Engineer: The target is nucleoside diphosphate kinase.

Target sequence: MERTYVMVKPDGVQRNLVGEIITRFERKGYRIAGLKMLRITPEMAEKHYAEHVGKSFYPGLVEYITSGPVVAMVLEGKDVVAGARKMMGATNPAEAGPGTIRGDFGLDIGRNVIHGADSVASAQREMAIYFTEAELLQYEKAVEAWLYE

Starting binder: GPEPNSDTWGDLAQAIRDGFHRALAEAETRAEREAALEQMLEDFRDLKREYPYPDIQRQLSEIVRRLEAELAALQ

Folding the sequences together gives this model.
């Protein structure tokens, strides 16, 4: 079944939104295949932002994303890449609808709470940065009979 | 694909603004404040070139237009 990568960013952790965010994805019915709190290393940041290495703003980008702990998640479910992004709302909170994570909790694009993969390819690449295969779990949930035909 | 994750543009916008505010806090002259604004404008122009997604392009174009006007008003 399709998997995606999402991450509560340092501002989301500092704002005490971790539990709220996990709850929203669980209540949607997505399976949590991996979950951990970590501090992103400069090596991880280099992989995550590989296209931007060498840009004038890159040192500040690394400084931000390594400034505090994040909560990394792998979610699994039907169409979960697109579904999780719908639940997150637009990257710019000013354009995110009410009921979305960014629409409900974000005020500024520079403090937009959460990150999510925008494609299956991005999800696979990002999962590999933050999780080992052993940290990604497969298991059945009793509720699946009530989520899908 | 080889394109950056479209969700990362917010992180980059944040990094650009943080760099501007740091430069502005250290600026002691009008020329230094103007140079900080010019660097931010150049950084947003670079971001616009890297994110070819229509909705992101529209938002970045508005940011660039506003920064161009601010710079022109200082000159």
């Amino acid at each position: 079944m399709e998997r995606t990568y999402v991450m509560v960013k340092p501002d989301g952790v500092q704002r005490n939104l971790v539990g709220e965010i996990i709850t929203r994805f669980e209540r949607k019915g997505y399976r949590i295949a991996g979950l951990k709190m970590l501090r992103i290393t400069p090596e991880m940041a280099e992989k995550h932002y590989a296209e931007h290495v060498g840009k004038s703003f890159y040192p500040g980008l690394v400084e931000y994303i390594t400034s505090g702990p994040v909560v990394a998640m792998v979610l699994e479910g039907k169409d979960v890449v697109a579904g999780a992004r719908k639940m997150m709302g637009a990257t710019n909170p000013a354009e995110a609808g009410p009921g979305t994570i960014r629409g409900d909790f974000g005020l500024d694009i520079g403090r937009n709470v959460i990150h999510g993969a925008d494609s299956v390819a991005s999800a696979q690449r990002e999962m590999a940065i933050y999780f080992t295969e052993a940290e990604l779990l497969q298991y059945e949930k009793a509720v699946e009979a009530w989520l899908y035909e | 694909g080889p394109e950056p994750n479209s969700d990362t543009w917010g992180d980059l916008a944040q990094a650009i603004r943080d760099g501007f505010h740091r430069a502005l806090a250290e600026a002691e002259t009008r020329a230094e404040r103007e140079a900080a604004l010019e660097q931010m404008l150049e950084d947003f122009r670079d971001l616009k070139r890297e994110y070819p997604y229509p909705d992101i392009q529209r938002q970045l174009s508005e940011i660039v237009r506003r920064l161009e006007a601010e710079l022109a008003a200082l000159q």

Analyst: All structures and binding outcomes here come from a prediction model, not from measurement.

Engineer: The first design is Q14R+P52L. The binder's Gln14 rests against the target's Tyr64, Gly110 and Arg111, hydrogen-bonding to the last, while Pro52 has no lasting contact. What happens?

Analyst: It is predicted to bind more tightly and becomes the parent sequence. Arg14 lies against the target's Tyr64 and Gly110, and Leu52 makes no steady contact. Arginine's long side chain may suit that surface despite the nearby positive Arg111, but either mutation could be responsible.

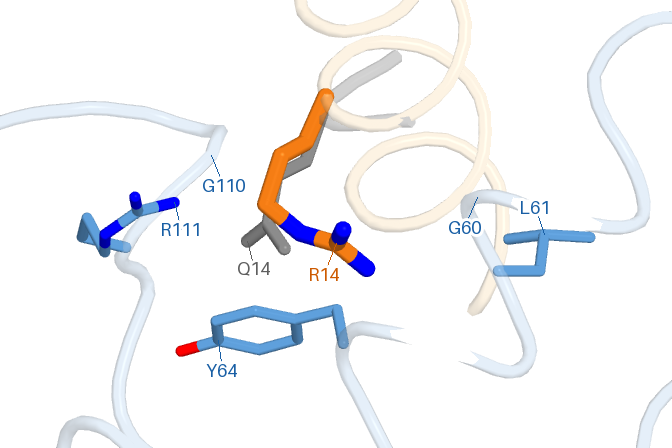
Q14R beside the target's Tyr64, Gly110 and Arg111, with the old side chain gray, the new one orange and target residues blue. Dashes in these pictures mark polar contacts in a single prediction; the text follows the consensus of the predictions, so the two can differ.

Engineer: What about N5S+D7M? Our Asn5 touches the target's Asp118 and hydrogen-bonds to Glu126. Our Asp7 forms salt bridges with Arg85 and Arg102, and hydrogen bonds with Thr91 and the Gly116 backbone.

Analyst: Predicted binding is much weaker, with no reliable placement of the binder. Methionine cannot form salt bridges, and serine may be too short to replace Asn5.

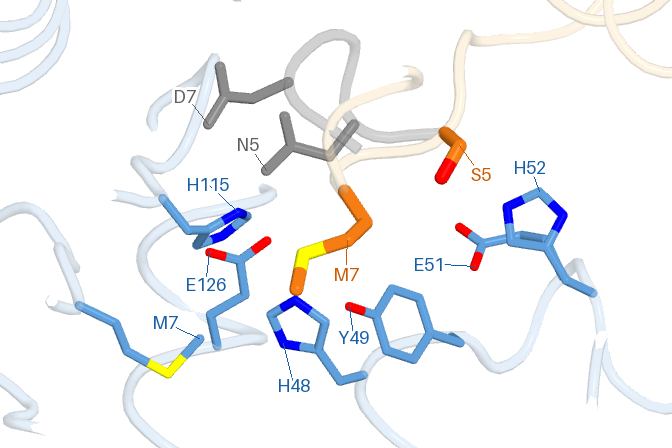
N5S+D7M laid onto the parent's pose, near the target's Tyr49, His115 and Glu126.

Engineer: In W9Y+R14Q, our Trp9 starts against the target's Thr91 and Ile109, and Arg14 against Tyr64 and Gly110.

Analyst: This design is expected to bind far more weakly. Tyr9 keeps only the target's Ile109, and Gln14 only Arg111. Both smaller side chains cover less surface, which probably contributes.

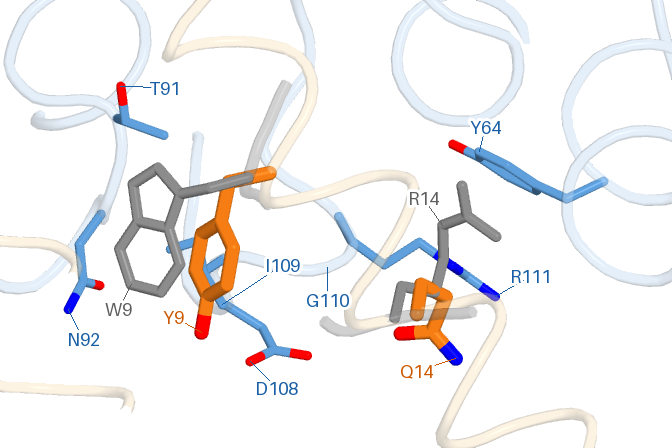
W9Y+R14Q with the target's Tyr64, Thr91, Ile109 and Arg111.

Engineer: And A15W+Q59F? Our Ala15 sits against the target's Gly60 and Leu61, while Gln59 hydrogen-bonds to Asn92 and touches Glu95.

Analyst: The model predicts much weaker binding and settles on no clear arrangement. Tryptophan may not fit where alanine does, and phenylalanine cannot supply glutamine's hydrogen bond.

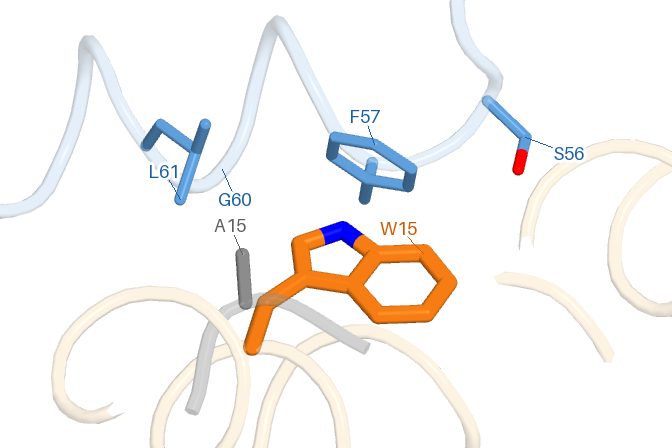
A15W near the target's Phe57, Gly60 and Leu61.

Engineer: Next is E3Q+L12P. Our Glu3 has no persistent contact, and Leu12 nestles against the target's His52, Phe57 and Leu61.

Analyst: The pair is predicted to bind more tightly, so both mutations join the parent sequence. Gln3 grazes the target's Glu51, and Pro12 retains just Phe57. The contacts don't explain the gain, though removing a negative charge near Glu51 might help.

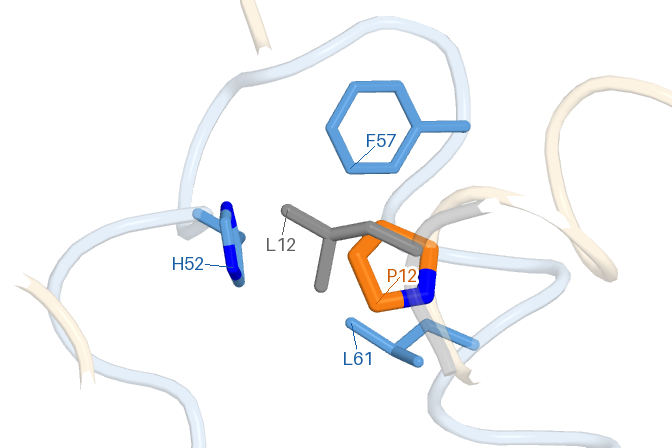
L12P with the target's His52, Phe57 and Leu61.

Engineer: How does N5D+D7S fare? Our Asn5 meets the target's Gly116, Asp118 and Glu126, and Asp7 pairs with Arg85 and Arg102.

Analyst: It binds far more weakly in the prediction. Ser7 hydrogen-bonds to the target's Arg85 and Gly116 backbone, but both salt bridges vanish, and Asp5 lies near the acidic Asp118 and Glu126. The negative charge seems to have moved from attraction to repulsion.

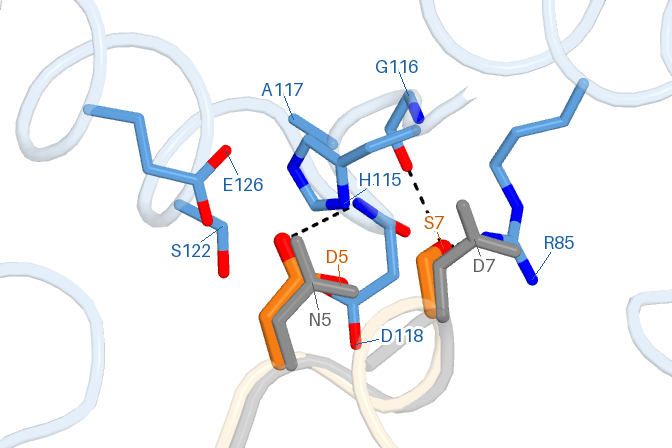
N5D+D7S among the target's Arg85, Gly116, Asp118 and Glu126.

Engineer: Take E34Q+E50S. On our second helix, Glu34 has no regular contact, and Glu50 only brushes the target's Glu51 and Lys55.

Analyst: Tighter binding is predicted, making this the parent sequence. Ser50 hydrogen-bonds to the target's Lys55, while Gln34 stays out of the interface. A small neutral donor or acceptor may suit this mixed-charge patch, although its effect is not isolated.

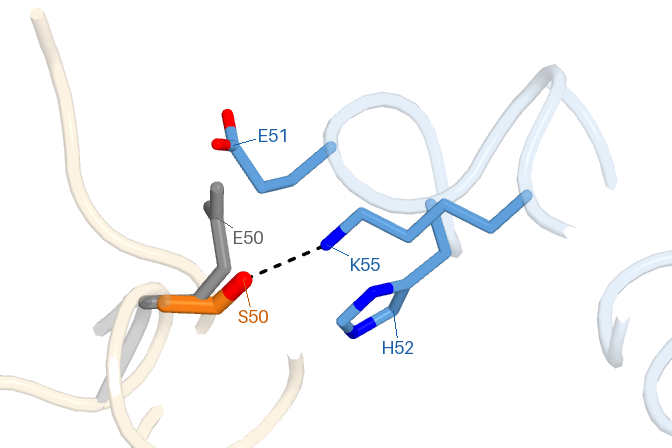
E50S beside the target's Glu51, His52 and Lys55.

Engineer: What of A15K+R22F? Our Ala15 contacts the target's Gly60 and Leu61, and Arg22 just reaches Glu63.

Analyst: This one is expected to bind much more weakly, and its position is uncertain. Lysine may crowd the alanine site, as tryptophan might have, while Phe22 gives up any attraction to the target's Glu63.

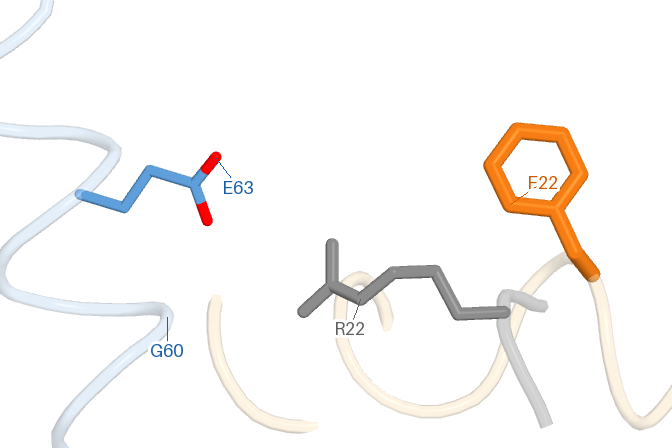
R22F laid onto the parent's pose, near the target's Gly60 and Glu63.

Engineer: R14Q+L52P restores two starting residues. Our Arg14 now touches the target's Tyr64, Gly110 and Arg111 and hydrogen-bonds to the Gly110 backbone. Leu52 has no stable contact.

Analyst: The reversal is predicted to bind far more weakly. Gln14 loses the target's Tyr64 and the backbone hydrogen bond, and Pro52 gains nothing. That points toward Arg14, though position 52 could matter through the binder's own shape.

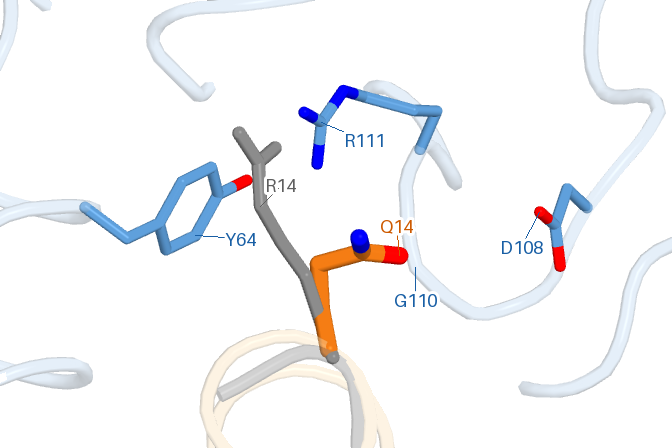
R14Q with the target's Tyr64, Gly110 and Arg111.

Engineer: Then R14K+A15N, where our Arg14 spans the target's Tyr64, Gly110 and Arg111, and Ala15 meets Gly60 and Leu61?

Analyst: Modelled binding is much weaker, without a dependable pose. Lysine keeps the charge but lacks arginine's flat hydrogen-bonding tip, and asparagine brings polar bulk to a tight spot. Either could be the cause.

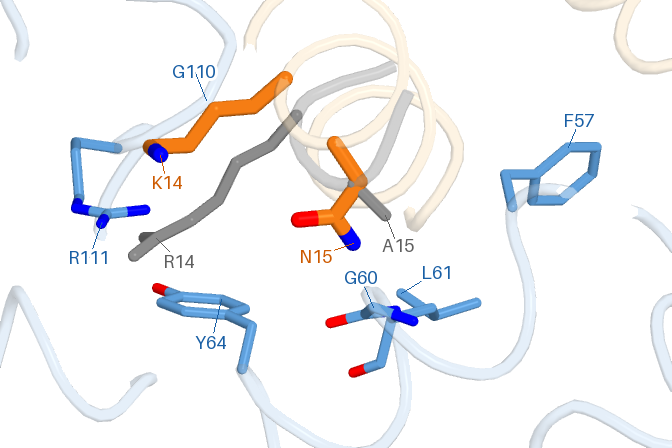
R14K+A15N near the target's Gly60, Leu61, Tyr64 and Gly110.

Engineer: Consider L47F+Y51S. Our Leu47 lightly touches the target's His52 and Phe57, while Tyr51 leans on His52 and hydrogen-bonds to it.

Analyst: The prediction is for far weaker binding, with no convincing docking. Serine probably cannot replace the ring's contact, and Phe47 may crowd its neighbors.

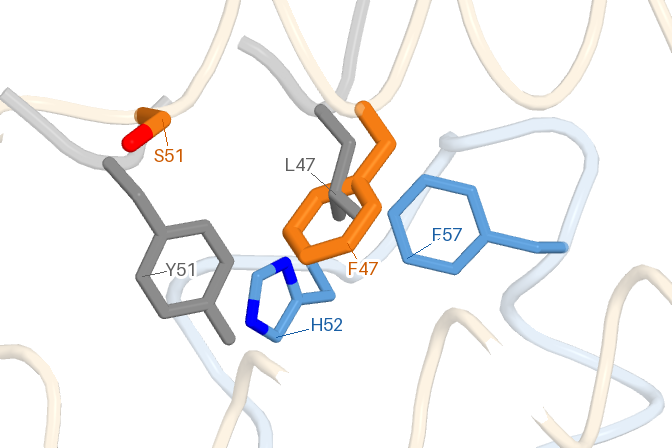
L47F+Y51S beside the target's His52 and Phe57.

Engineer: What happens with D7E+R14V? Our Asp7 engages the target's Arg85, Arg102, Thr91 and Gly116, and Arg14 covers Tyr64, Gly110 and Arg111.

Analyst: It is predicted to bind much more weakly. Glu7 keeps both salt bridges and the hydrogen bond to the target's Thr91, but loses the one to Gly116. Val14 reaches only Gly110. Keeping the charge at 7 is not enough here, perhaps because valine is so short.

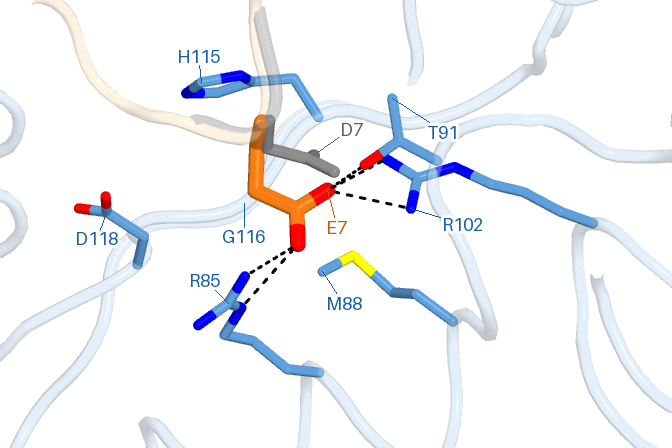
D7E among the target's Arg85, Thr91, Arg102 and Gly116.

Engineer: And D7S+G10F? Our Asp7 bridges the target's Arg85 and Arg102, and Gly10 skims Ile109 and Gly110.

Analyst: Far weaker binding is expected, and the model cannot place the binder with confidence. Serine removes the charge, and phenylalanine may find no room at 10.

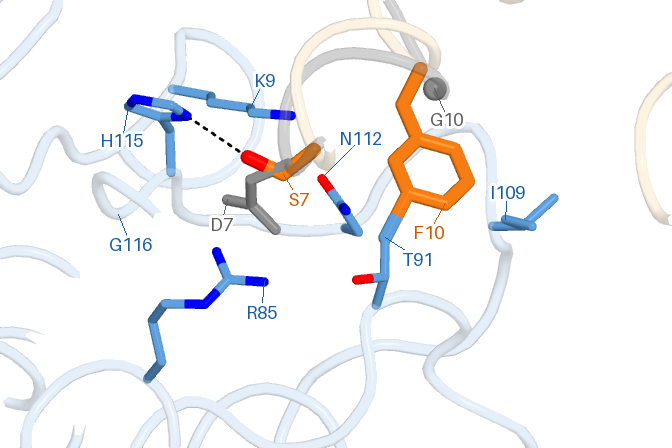
D7S+G10F near the target's Arg85, Thr91 and Ile109.

Engineer: How about N5I+G10S? Our Asn5 hydrogen-bonds to the target's Glu126 and Gly116 backbone, and Gly10 makes slight contact with Ile109 and Gly110.

Analyst: The design binds much more weakly in the model, with no well-defined pose. Isoleucine's side chain cannot hydrogen-bond, and even serine might be too large at 10.

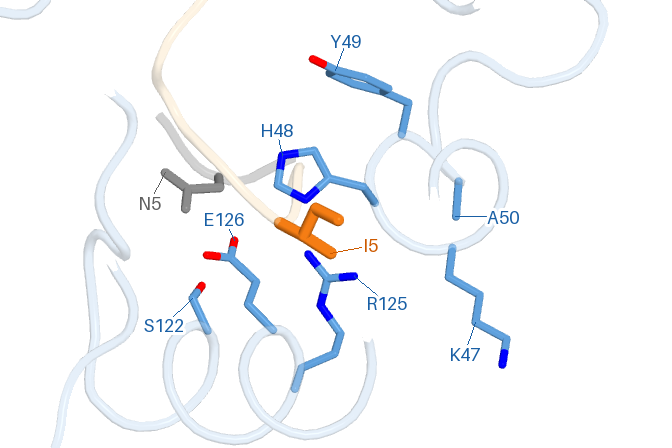
N5I laid onto the parent's pose, near the target's His48, Tyr49 and Glu126.

Engineer: With P4N+P12I, our Pro4 starts against the target's Glu51, and Pro12 against His52 and Phe57.

Analyst: Computed binding is far weaker. Asn4 makes only glancing contacts, while Ile12 adds the target's Leu61. Elsewhere, our Ser50 and Tyr51 lose their hydrogen bonds to Lys55 and His52. Replacing the rigid prolines may shift how the binder sits.

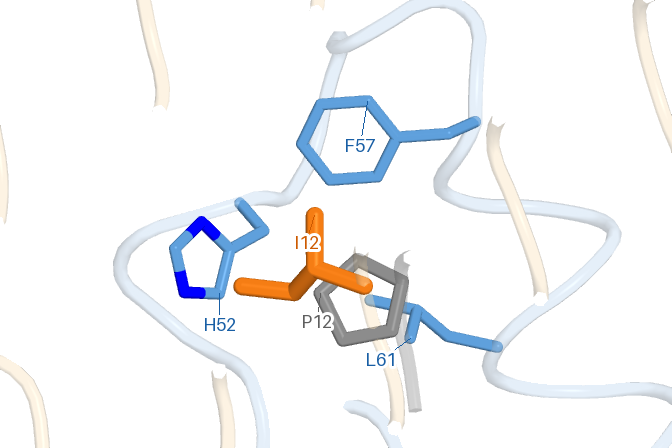
P12I with the target's His52, Phe57 and Leu61.

Engineer: What about D43E+D46E? Our Asp43 hydrogen-bonds to the target's Ser56 and touches Phe57, and Asp46 forms a salt bridge with Lys55.

Analyst: Predicted binding is about the same, and the parent sequence stays. Glu43 keeps the hydrogen bond to the target's Ser56, while Glu46 touches Lys55 and Phe57 without the salt bridge. This patch seems to tolerate longer acids.

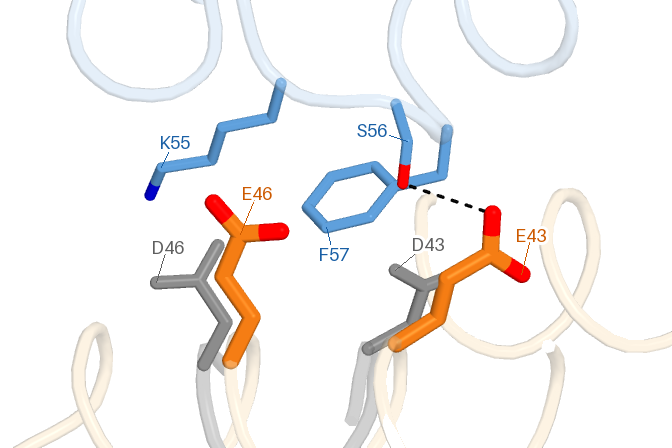
D43E+D46E beside the target's Lys55, Ser56 and Phe57.

Engineer: Which design is best overall?

Analyst: The one carrying E3Q+L12P+Q14R+E34Q+E50S+P52L, which is predicted to bind far more tightly than the start, with a confidently modelled interface.

Final binder: GPQPNSDTWGDPARAIRDGFHRALAEAETRAERQAALEQMLEDFRDLKRSYLYPDIQRQLSEIVRRLEAELAALQ

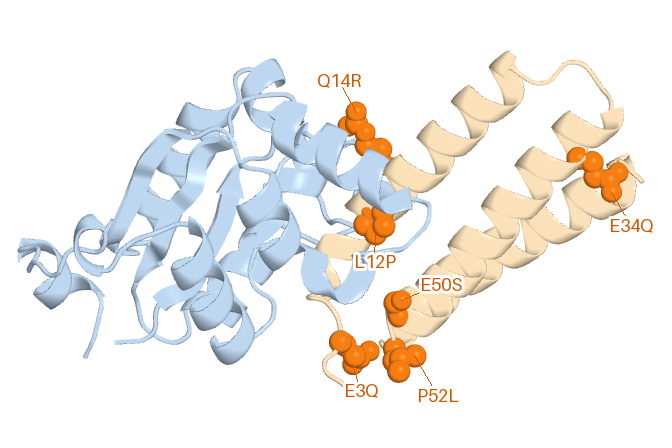
The final complex, with the target pale blue, the binder pale orange and side chains that differ from the start as orange spheres.

Engineer: What does this target want from a binder?

Analyst: The predictions favor a polar anchor around the start of the binder's first helix: Asn5 for the target's Gly116 and Glu126, Ser6 for Asp118, Asp7 for Arg85 and Arg102, and Asp11 for Lys9 and Tyr49. Along that helix, they favor broad Trp9 against the target's Thr91 and Ile109, compact Pro12 against Phe57, long Arg14 across Tyr64 and Gly110, and minimal side chains at 10 and 15.

Further support comes from the binder's acids at 43 and 46 near the target's Ser56 and Lys55, small polar Ser50 at Lys55, aromatic Tyr51 at His52, and Arg58 and Gln59 at Glu95.

The predictions argue against losing the binder's charge at 7, putting an acid or a nonpolar residue at 5, shortening 14, or enlarging 10 or 15. Since every mutation came paired with another, each of these preferences remains an inference.